# A nanobody at the surface of an SH3b domain-containing protein

The target, an SH3b domain-containing protein from Paracoccaceae, or possibly one domain of it: MFRNLLIAATLTLLPAAASASEAWTTGGVNFRSGPSTHYAVITTLPRCAVIDTHEWQDGWVRASWQGRYGWLSGRYVSDSNAHCNAGYRPAASGGHSGYSRGY

The starting binder, a nanobody (VHH): EVQLVESGGGVVQPGGSLRLSCAASGFTFDDYDDYWYRQAAGIERELIATILFDGDTYYVDSVKGRFTISRDNSENTMYLQMNSLRAEDTGLYYCARRDFTRGFPYYWGQGTLVTVSS

The binder's CDR3 loop lies along target Gly74 to Asp79 and reaches strand residues such as target Thr53 and Trp56. CDR1 meets target Arg75. CDR2 faces target Thr26, Arg75 and Tyr76, the helical Ala82 and His83, and the loop carrying Tyr88 and His96. Numbering is sequential along each chain and follows no antibody scheme.

Nothing here is measured: every structure and every effect on binding is a model's prediction. Each candidate is made from the best design so far, the incumbent, and replaces it only by doing better.

## CDR2 and CDR3 together

How does p.Tyr58Asp + p.Gly103Arg look for binding?

Very poor; predicted binding deteriorates sharply. Binder Tyr58 rests against target Ala82, His83 and Tyr88, while binder Gly103 grazes target Trp56. The candidate cannot be placed reliably, so its contacts are unknown. Losing an aromatic surface could be responsible, as could crowding from the arginine.

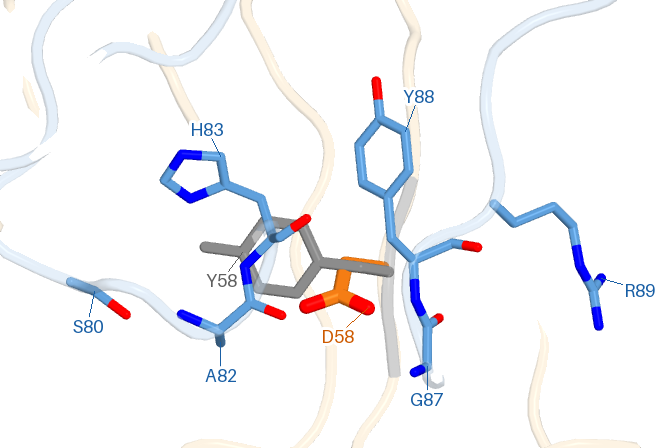
p.Tyr58Asp laid onto the incumbent's pose near target Ala82, His83 and Tyr88, with the old side chain gray, the new one orange and target residues blue. In every panel, a dashed line is a polar contact in that particular model; the text counts only contacts that most of the models share.

Up, down, or flat: predicted binding after p.Asp56Phe + p.Arg98Tyr?

Far down. Binder Asp56 hydrogen-bonds to target Tyr88 and the backbone of Ala91, and binder Arg98 to the backbone of target Gly74 and Val77. The aromatic replacements probably cannot reproduce these bonds, but no dependable complex emerges, and the blame cannot be divided.

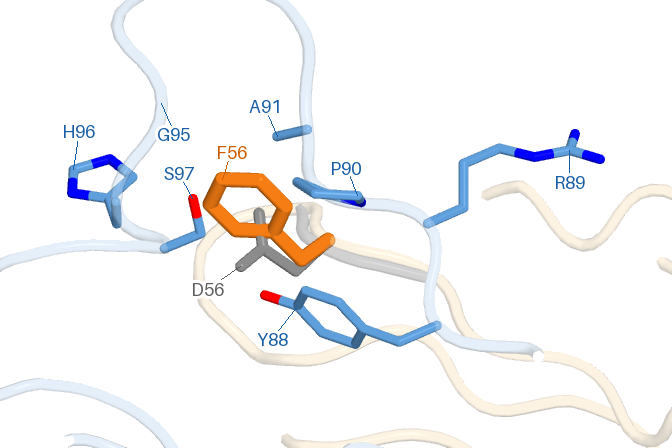
p.Asp56Phe laid onto the incumbent's pose, beside target Tyr88, Pro90 and Ala91.

## CDR2 along the target's Tyr88 to His96 loop

Could you kindly advise me whether p.Thr57Phe weakens or strengthens this binder's grip on the target?

Neither; the predicted grip is essentially unchanged. Binder Thr57 shares a backbone-to-backbone hydrogen bond with target Arg89. Phenylalanine instead leans on target Arg89 and Ala91, and the added packing may simply offset the lost bond.

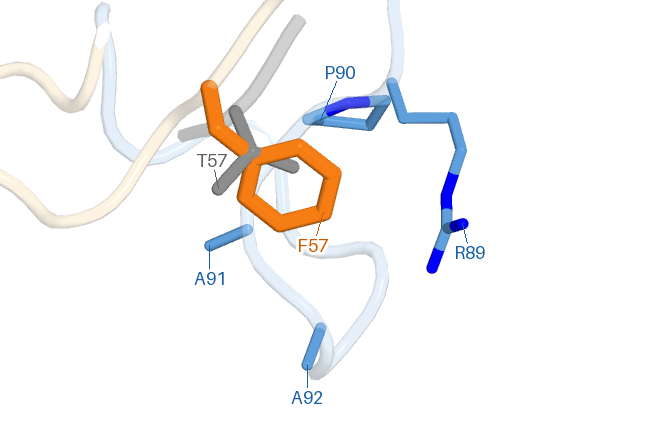
p.Thr57Phe with target Arg89, Pro90 and Ala91.

Could you give me your verdict on p.Gly55Glu: a help, a hindrance, or neither for predicted binding?

Neither, really. Binder Gly55 only brushes target Ala91, and glutamate finds no lasting partner. A charge with nothing to pair with would be expected to add little.

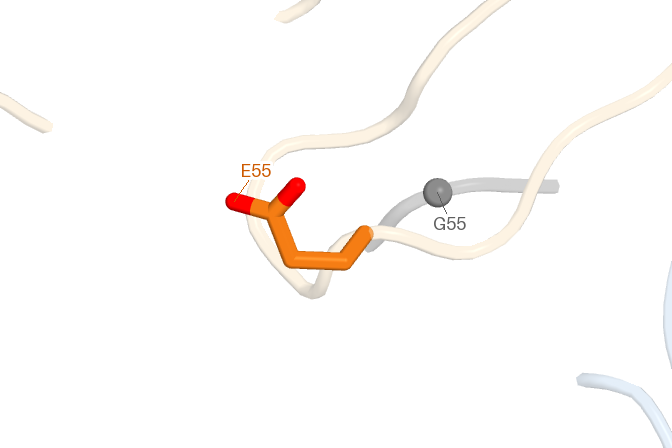
p.Gly55Glu, with no target residue near enough to draw.

How does p.Asp54Asn look for binding?

Unremarkable, with computed binding about the same. Binder Asp54 lies against target His96, whereas the neutral asparagine just skims target Ala91. Neither the charge nor that contact seems essential in the starting design, which remains the incumbent.

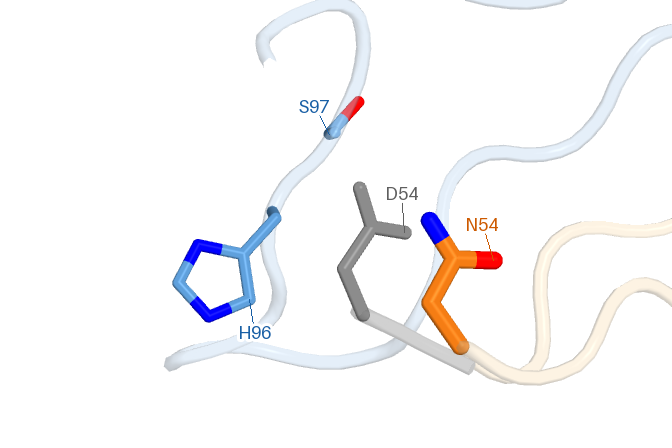
p.Asp54Asn near target His96 and Ser97.

## CDR1 and CDR3 around target Gly74 to Asp79

Up, down, or flat: modelled binding after p.Phe100Ser + p.Gly103Met?

Steeply down. Binder Phe100 covers target Gly74 and Arg75, and binder Gly103 sits at the edge of target Trp56. Serine is probably too small to replace the ring, and methionine may crowd or stiffen the loop. With the candidate's placement uncertain, either could be the cause.

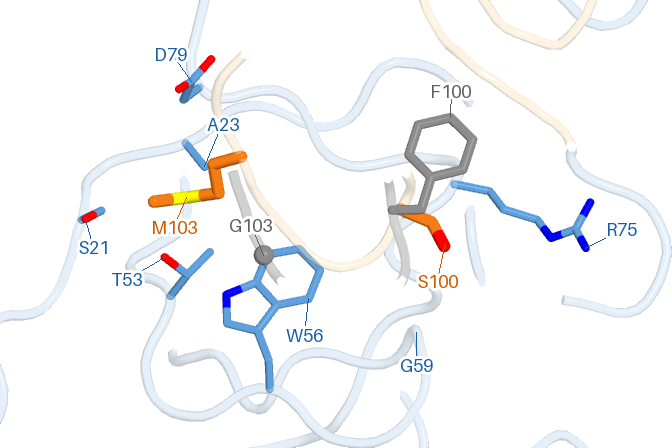
p.Phe100Ser + p.Gly103Met laid onto the incumbent's pose, with target Trp56, Arg75 and Asp79.

Could you advise me whether p.Asp33Asn + p.Tyr106Arg weakens or strengthens the predicted grip?

It weakens it. Binder Asp33, in CDR1, has no persistent contact with the target, while binder Tyr106, in CDR3, hydrogen-bonds to target Asp79. The new complex is too uncertain to read, so the contacts do not explain the loss or say which mutation causes it.

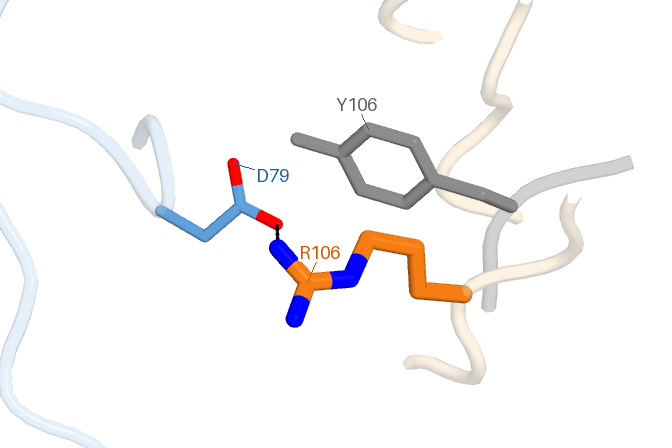
p.Tyr106Arg beside target Asp79.

What is your verdict on p.Asp31Lys: a help, a hindrance, or neither?

A severe hindrance to predicted binding. Binder Asp31 lies against target Arg75 and forms a salt bridge with it. Lysine would put one positive charge beside another. Repulsion is the likely reason, though the model settles on no trustworthy arrangement.

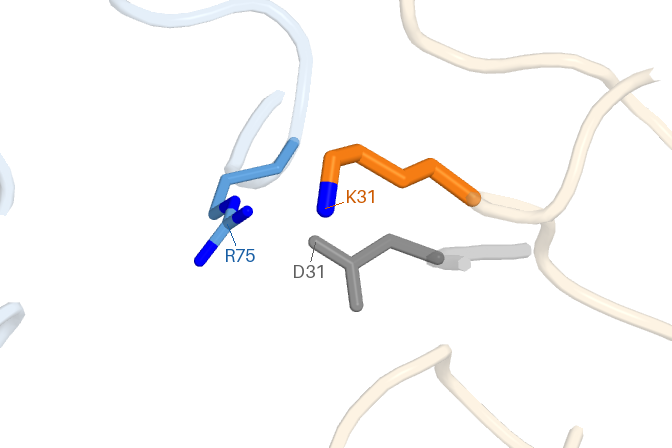
p.Asp31Lys beside target Arg75.

How does p.Arg98Leu look for binding?

Very poor; expected binding falls a long way. Leucine's side chain cannot donate the hydrogen bonds that binder Arg98 makes to the backbone of target Gly74 and Val77, and the candidate has no clear placement. This single mutation suggests that the arginine is an anchor, consistent with the earlier pair that also removes it.

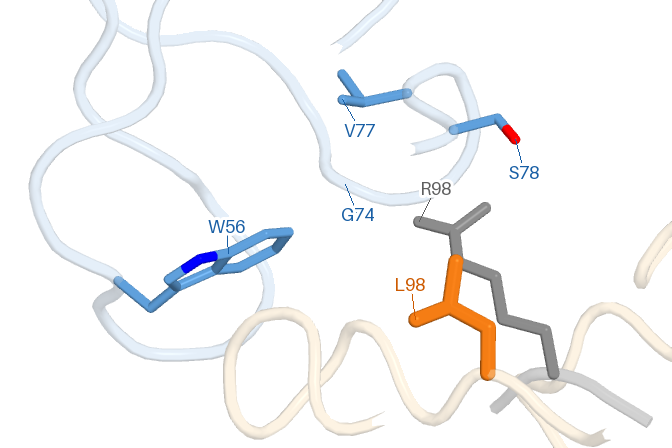
p.Arg98Leu with target Trp56, Gly74 and Val77.

Up, down, or flat: predicted binding after p.Phe104Met?

Down. Binder Phe104 nestles among target Ala23, Thr53 and Trp56 on the strands and Val77, Ser78 and Asp79 on the loop. Methionine is also hydrophobic, but a flexible chain probably fills this space less well than a flat ring. Its own contacts cannot be established.

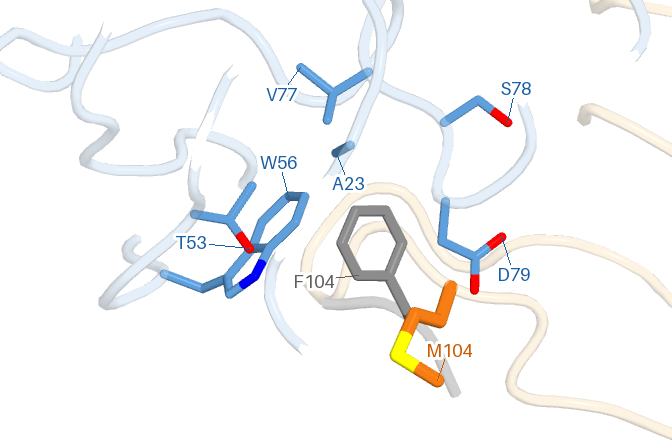
p.Phe104Met among target Ala23, Thr53, Trp56 and Val77.

## CDR2 between target Thr26 and His96

Could you kindly tell me whether p.Leu52Phe weakens or strengthens the grip?

It strengthens the predicted grip greatly, and this candidate becomes the incumbent. Binder Leu52 touches only target Thr26. Phenylalanine keeps that contact and reaches target Tyr88 and His96, while binder Asp56 also gains contact with His96. In this design, the broader side chain appears to bridge separate target loops.

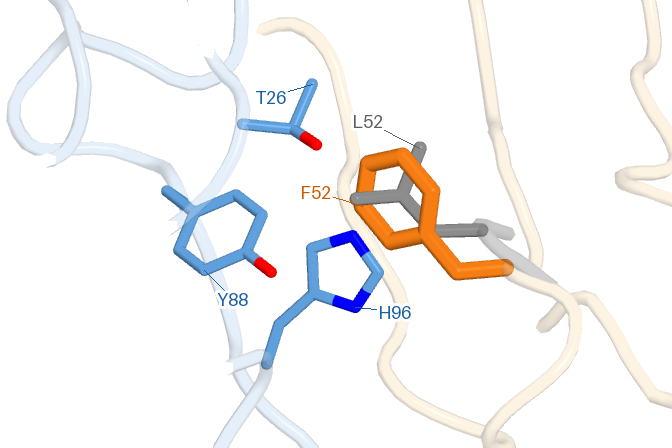
p.Leu52Phe with target Thr26, Tyr88 and His96.

Could you possibly give me your verdict on p.Phe52Ile: a help, a hindrance, or neither?

A major hindrance to computed binding. Isoleucine at binder position 52 retains target His96 but loses Thr26 and Tyr88. It is shorter and branches close to the backbone, so it probably cannot span the same gap.

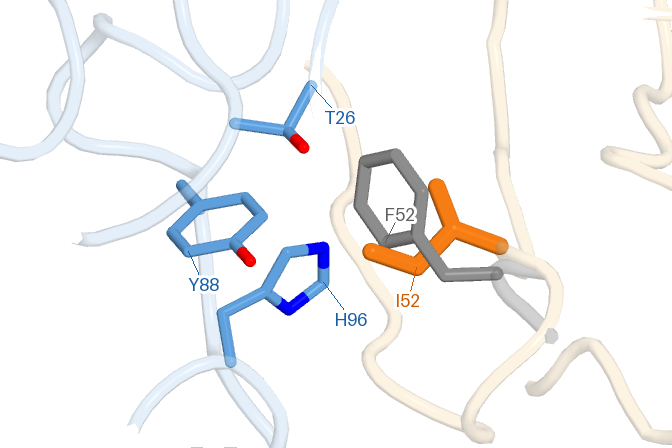
p.Phe52Ile facing target Thr26, Tyr88 and His96.

How does p.Phe52Met + p.Gly55Lys look for binding?

Very poor; modelled binding deteriorates badly. Binder Met52 holds on to target Thr26 but gives up Tyr88 and His96. Binder position 55 has no stable partner as either glycine or lysine. The lost packing is a plausible cause, although an effect of the added charge cannot be excluded.

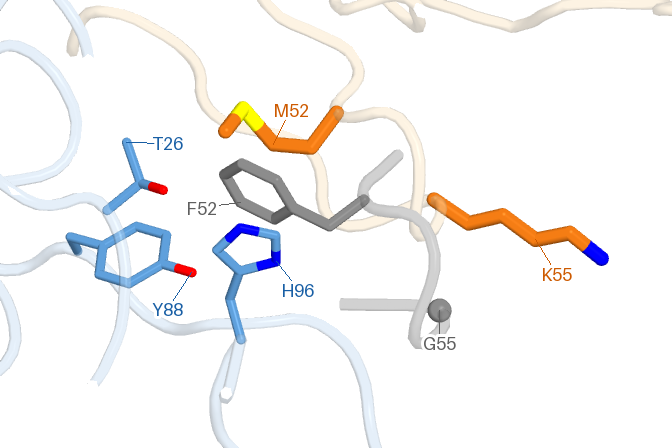
p.Phe52Met + p.Gly55Lys with target Thr26, Tyr88 and His96.

## Around target Asp79 and Arg75

Up, down, or flat: predicted binding after p.Tyr106Arg alone?

Up, and the mutation joins Phe52 in the incumbent. Going into this comparison, binder Tyr106 no longer has a consistent target contact. Arginine forms a salt bridge with target Asp79, which likely explains the gain. The earlier loss with this mutation may therefore reflect its companion, p.Asp33Asn, or the absence of binder Phe52.

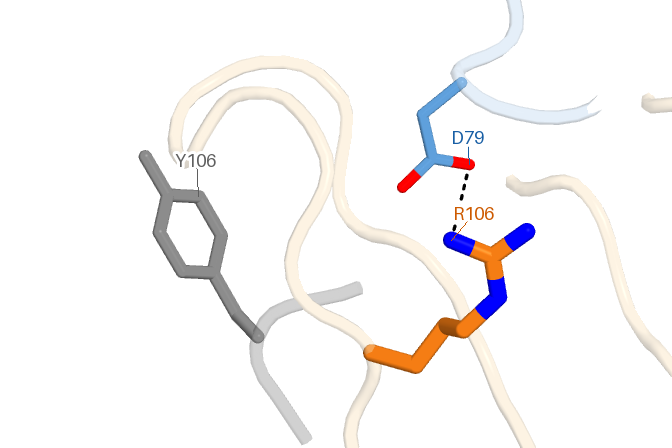
p.Tyr106Arg opposite target Asp79.

Could you advise me whether p.Phe52Asn + p.Phe53Leu weakens or strengthens the grip?

It weakens the expected grip drastically. In the incumbent, binder Phe52 contacts target Thr26 and His96, and its CDR2 neighbour Phe53 presses on target Arg75, Tyr76 and His96. Removing both rings presumably strips away much of this packing, but the candidate gives no reliable structure, and the two effects cannot be separated.

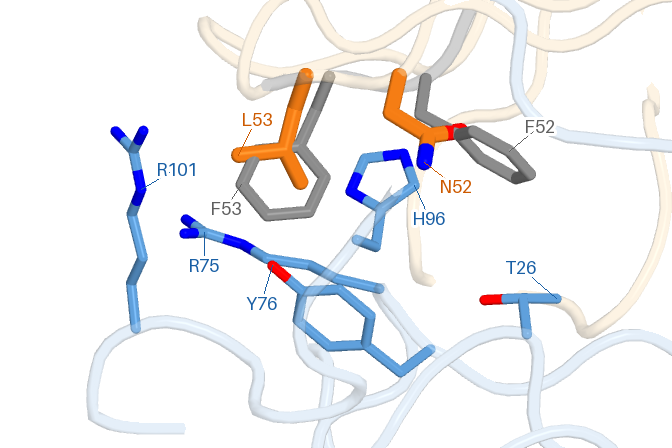
p.Phe52Asn + p.Phe53Leu with target Thr26, Arg75, Tyr76 and His96.

Your verdict, please, on p.Asp31Tyr: a help, a hindrance, or neither for predicted binding?

A hindrance. The salt bridge from binder Asp31 to target Arg75 gives way to a glancing touch. Binder Asp54 picks up contact with target Gly95 and a hydrogen bond to the backbone of His96, apparently too little to compensate. Together with the lysine result, this points to a need for negative charge here.

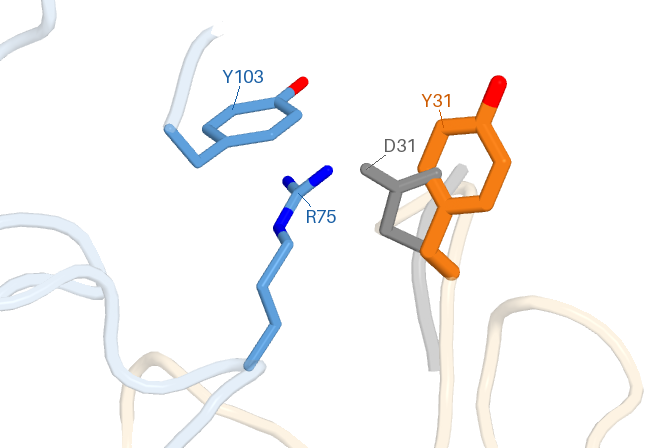
p.Asp31Tyr with target Arg75 and Tyr103.

## From the target's helix to His96 and Trp56

How does p.Tyr58Phe + p.Pro105Ile look for binding?

Promising: predicted binding improves, and both mutations pass into the incumbent. Binder Phe58 still rests on target Ala82, His83 and Tyr88, but lacks the hydrogen bond that tyrosine makes to the backbone of Ala82 at this stage. Binder position 105 makes no sustained contact before or after. The contacts do not explain the gain; replacing proline might let CDR3 relax, but neither mutation is tested alone.

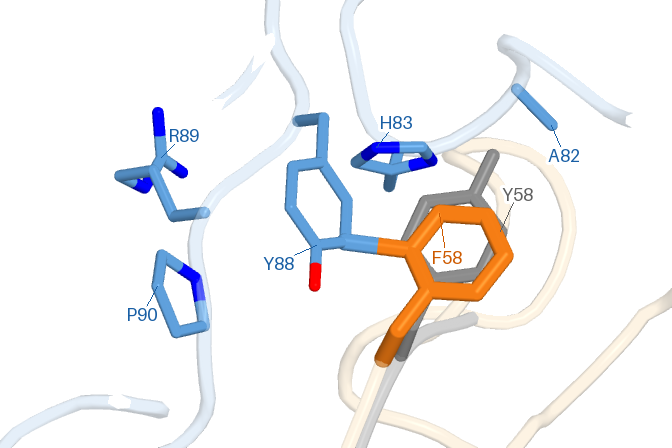
p.Tyr58Phe against target Ala82, His83 and Tyr88.

Up, down, or flat: computed binding after p.Phe52Leu?

Flat, so Phe52 stays. Leucine keeps target His96 and loses Thr26. Binder Asp54 also loses its packing against target Arg101, and binder Asp56 its contact with target Gly95 and its bond to the backbone of His96. These losses leave the level result unexplained. Since the opposite mutation brings a large predicted gain earlier, the ring's value seems to depend on the rest of the binder.

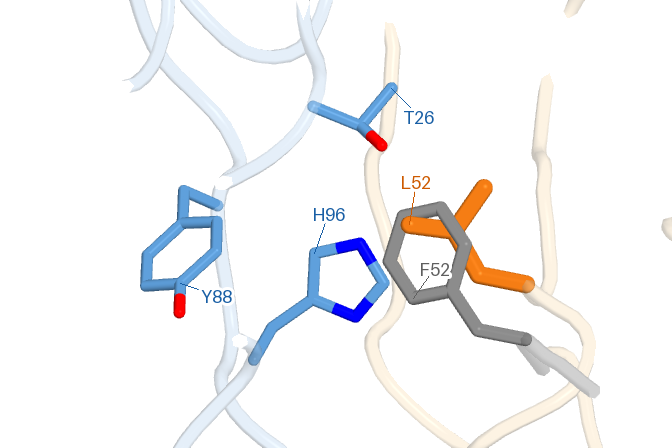
p.Phe52Leu with target Thr26, Tyr88 and His96.

Could you kindly advise me whether p.Phe52Tyr + p.Gly103His weakens or strengthens the grip?

Neither; the modelled grip is much the same, and the incumbent stands. Binder Tyr52 meets target Thr26 and His96 as phenylalanine does, and binder His103, like glycine, only grazes target Trp56. Both larger side chains appear to fit without finding new partners.

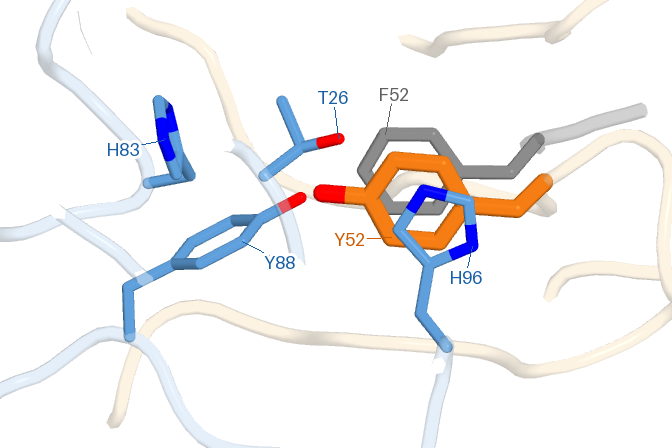
p.Phe52Tyr with target Thr26, His83, Tyr88 and His96.

## The whole interface

The best design carries p.Leu52Phe + p.Tyr58Phe + p.Pro105Ile + p.Tyr106Arg. It is predicted to bind far better than the starting nanobody, and its interface is modelled with confidence.

Its sequence: EVQLVESGGGVVQPGGSLRLSCAASGFTFDDYDDYWYRQAAGIERELIATIFFDGDTFYVDSVKGRFTISRDNSENTMYLQMNSLRAEDTGLYYCARRDFTRGFIRYWGQGTLVTVSS

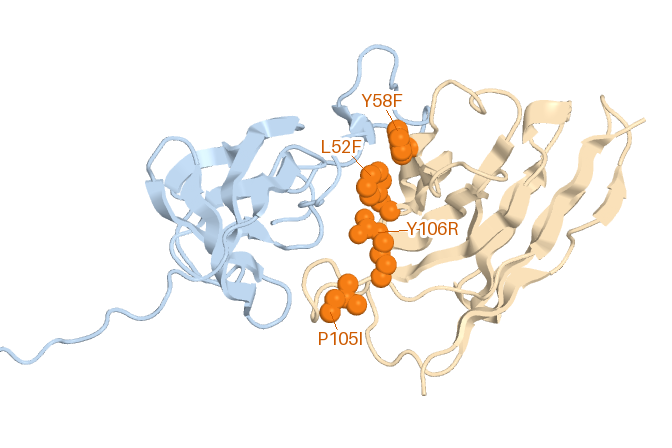
The final complex, with the target pale blue, the binder pale orange and the side chains that differ from the start as orange spheres.

The predictions favor matched charges along the target's Gly74 to Asp79 loop: binder Asp31 opposite target Arg75, and binder Arg106 opposite target Asp79. They also favor binder Arg98, which hydrogen-bonds to that loop's backbone.

Around these polar anchors they favor aromatic packing. Binder Phe104, beside target Trp56 and Val77, outperforms methionine. Binder Phe53 and Phe100 flank target Arg75, and binder Phe58 covers the target's helix and Tyr88, though these rings are removed only in paired mutations. At binder position 52, between target Thr26 and His96, phenylalanine is the safest choice. Leucine matches it only in the later design, where tyrosine alongside binder His103 does too.

The mutations tried singly at binder positions 54, 55 and 57 make little predicted difference to the starting design, although in the final complex binder Asp54 pairs with target Arg101 and joins binder Asp56 in holding target His96. The predictions argue against removing or reversing the charge at binder position 31, replacing Arg98, putting isoleucine at 52, and trading the other interface rings for smaller or more flexible side chains.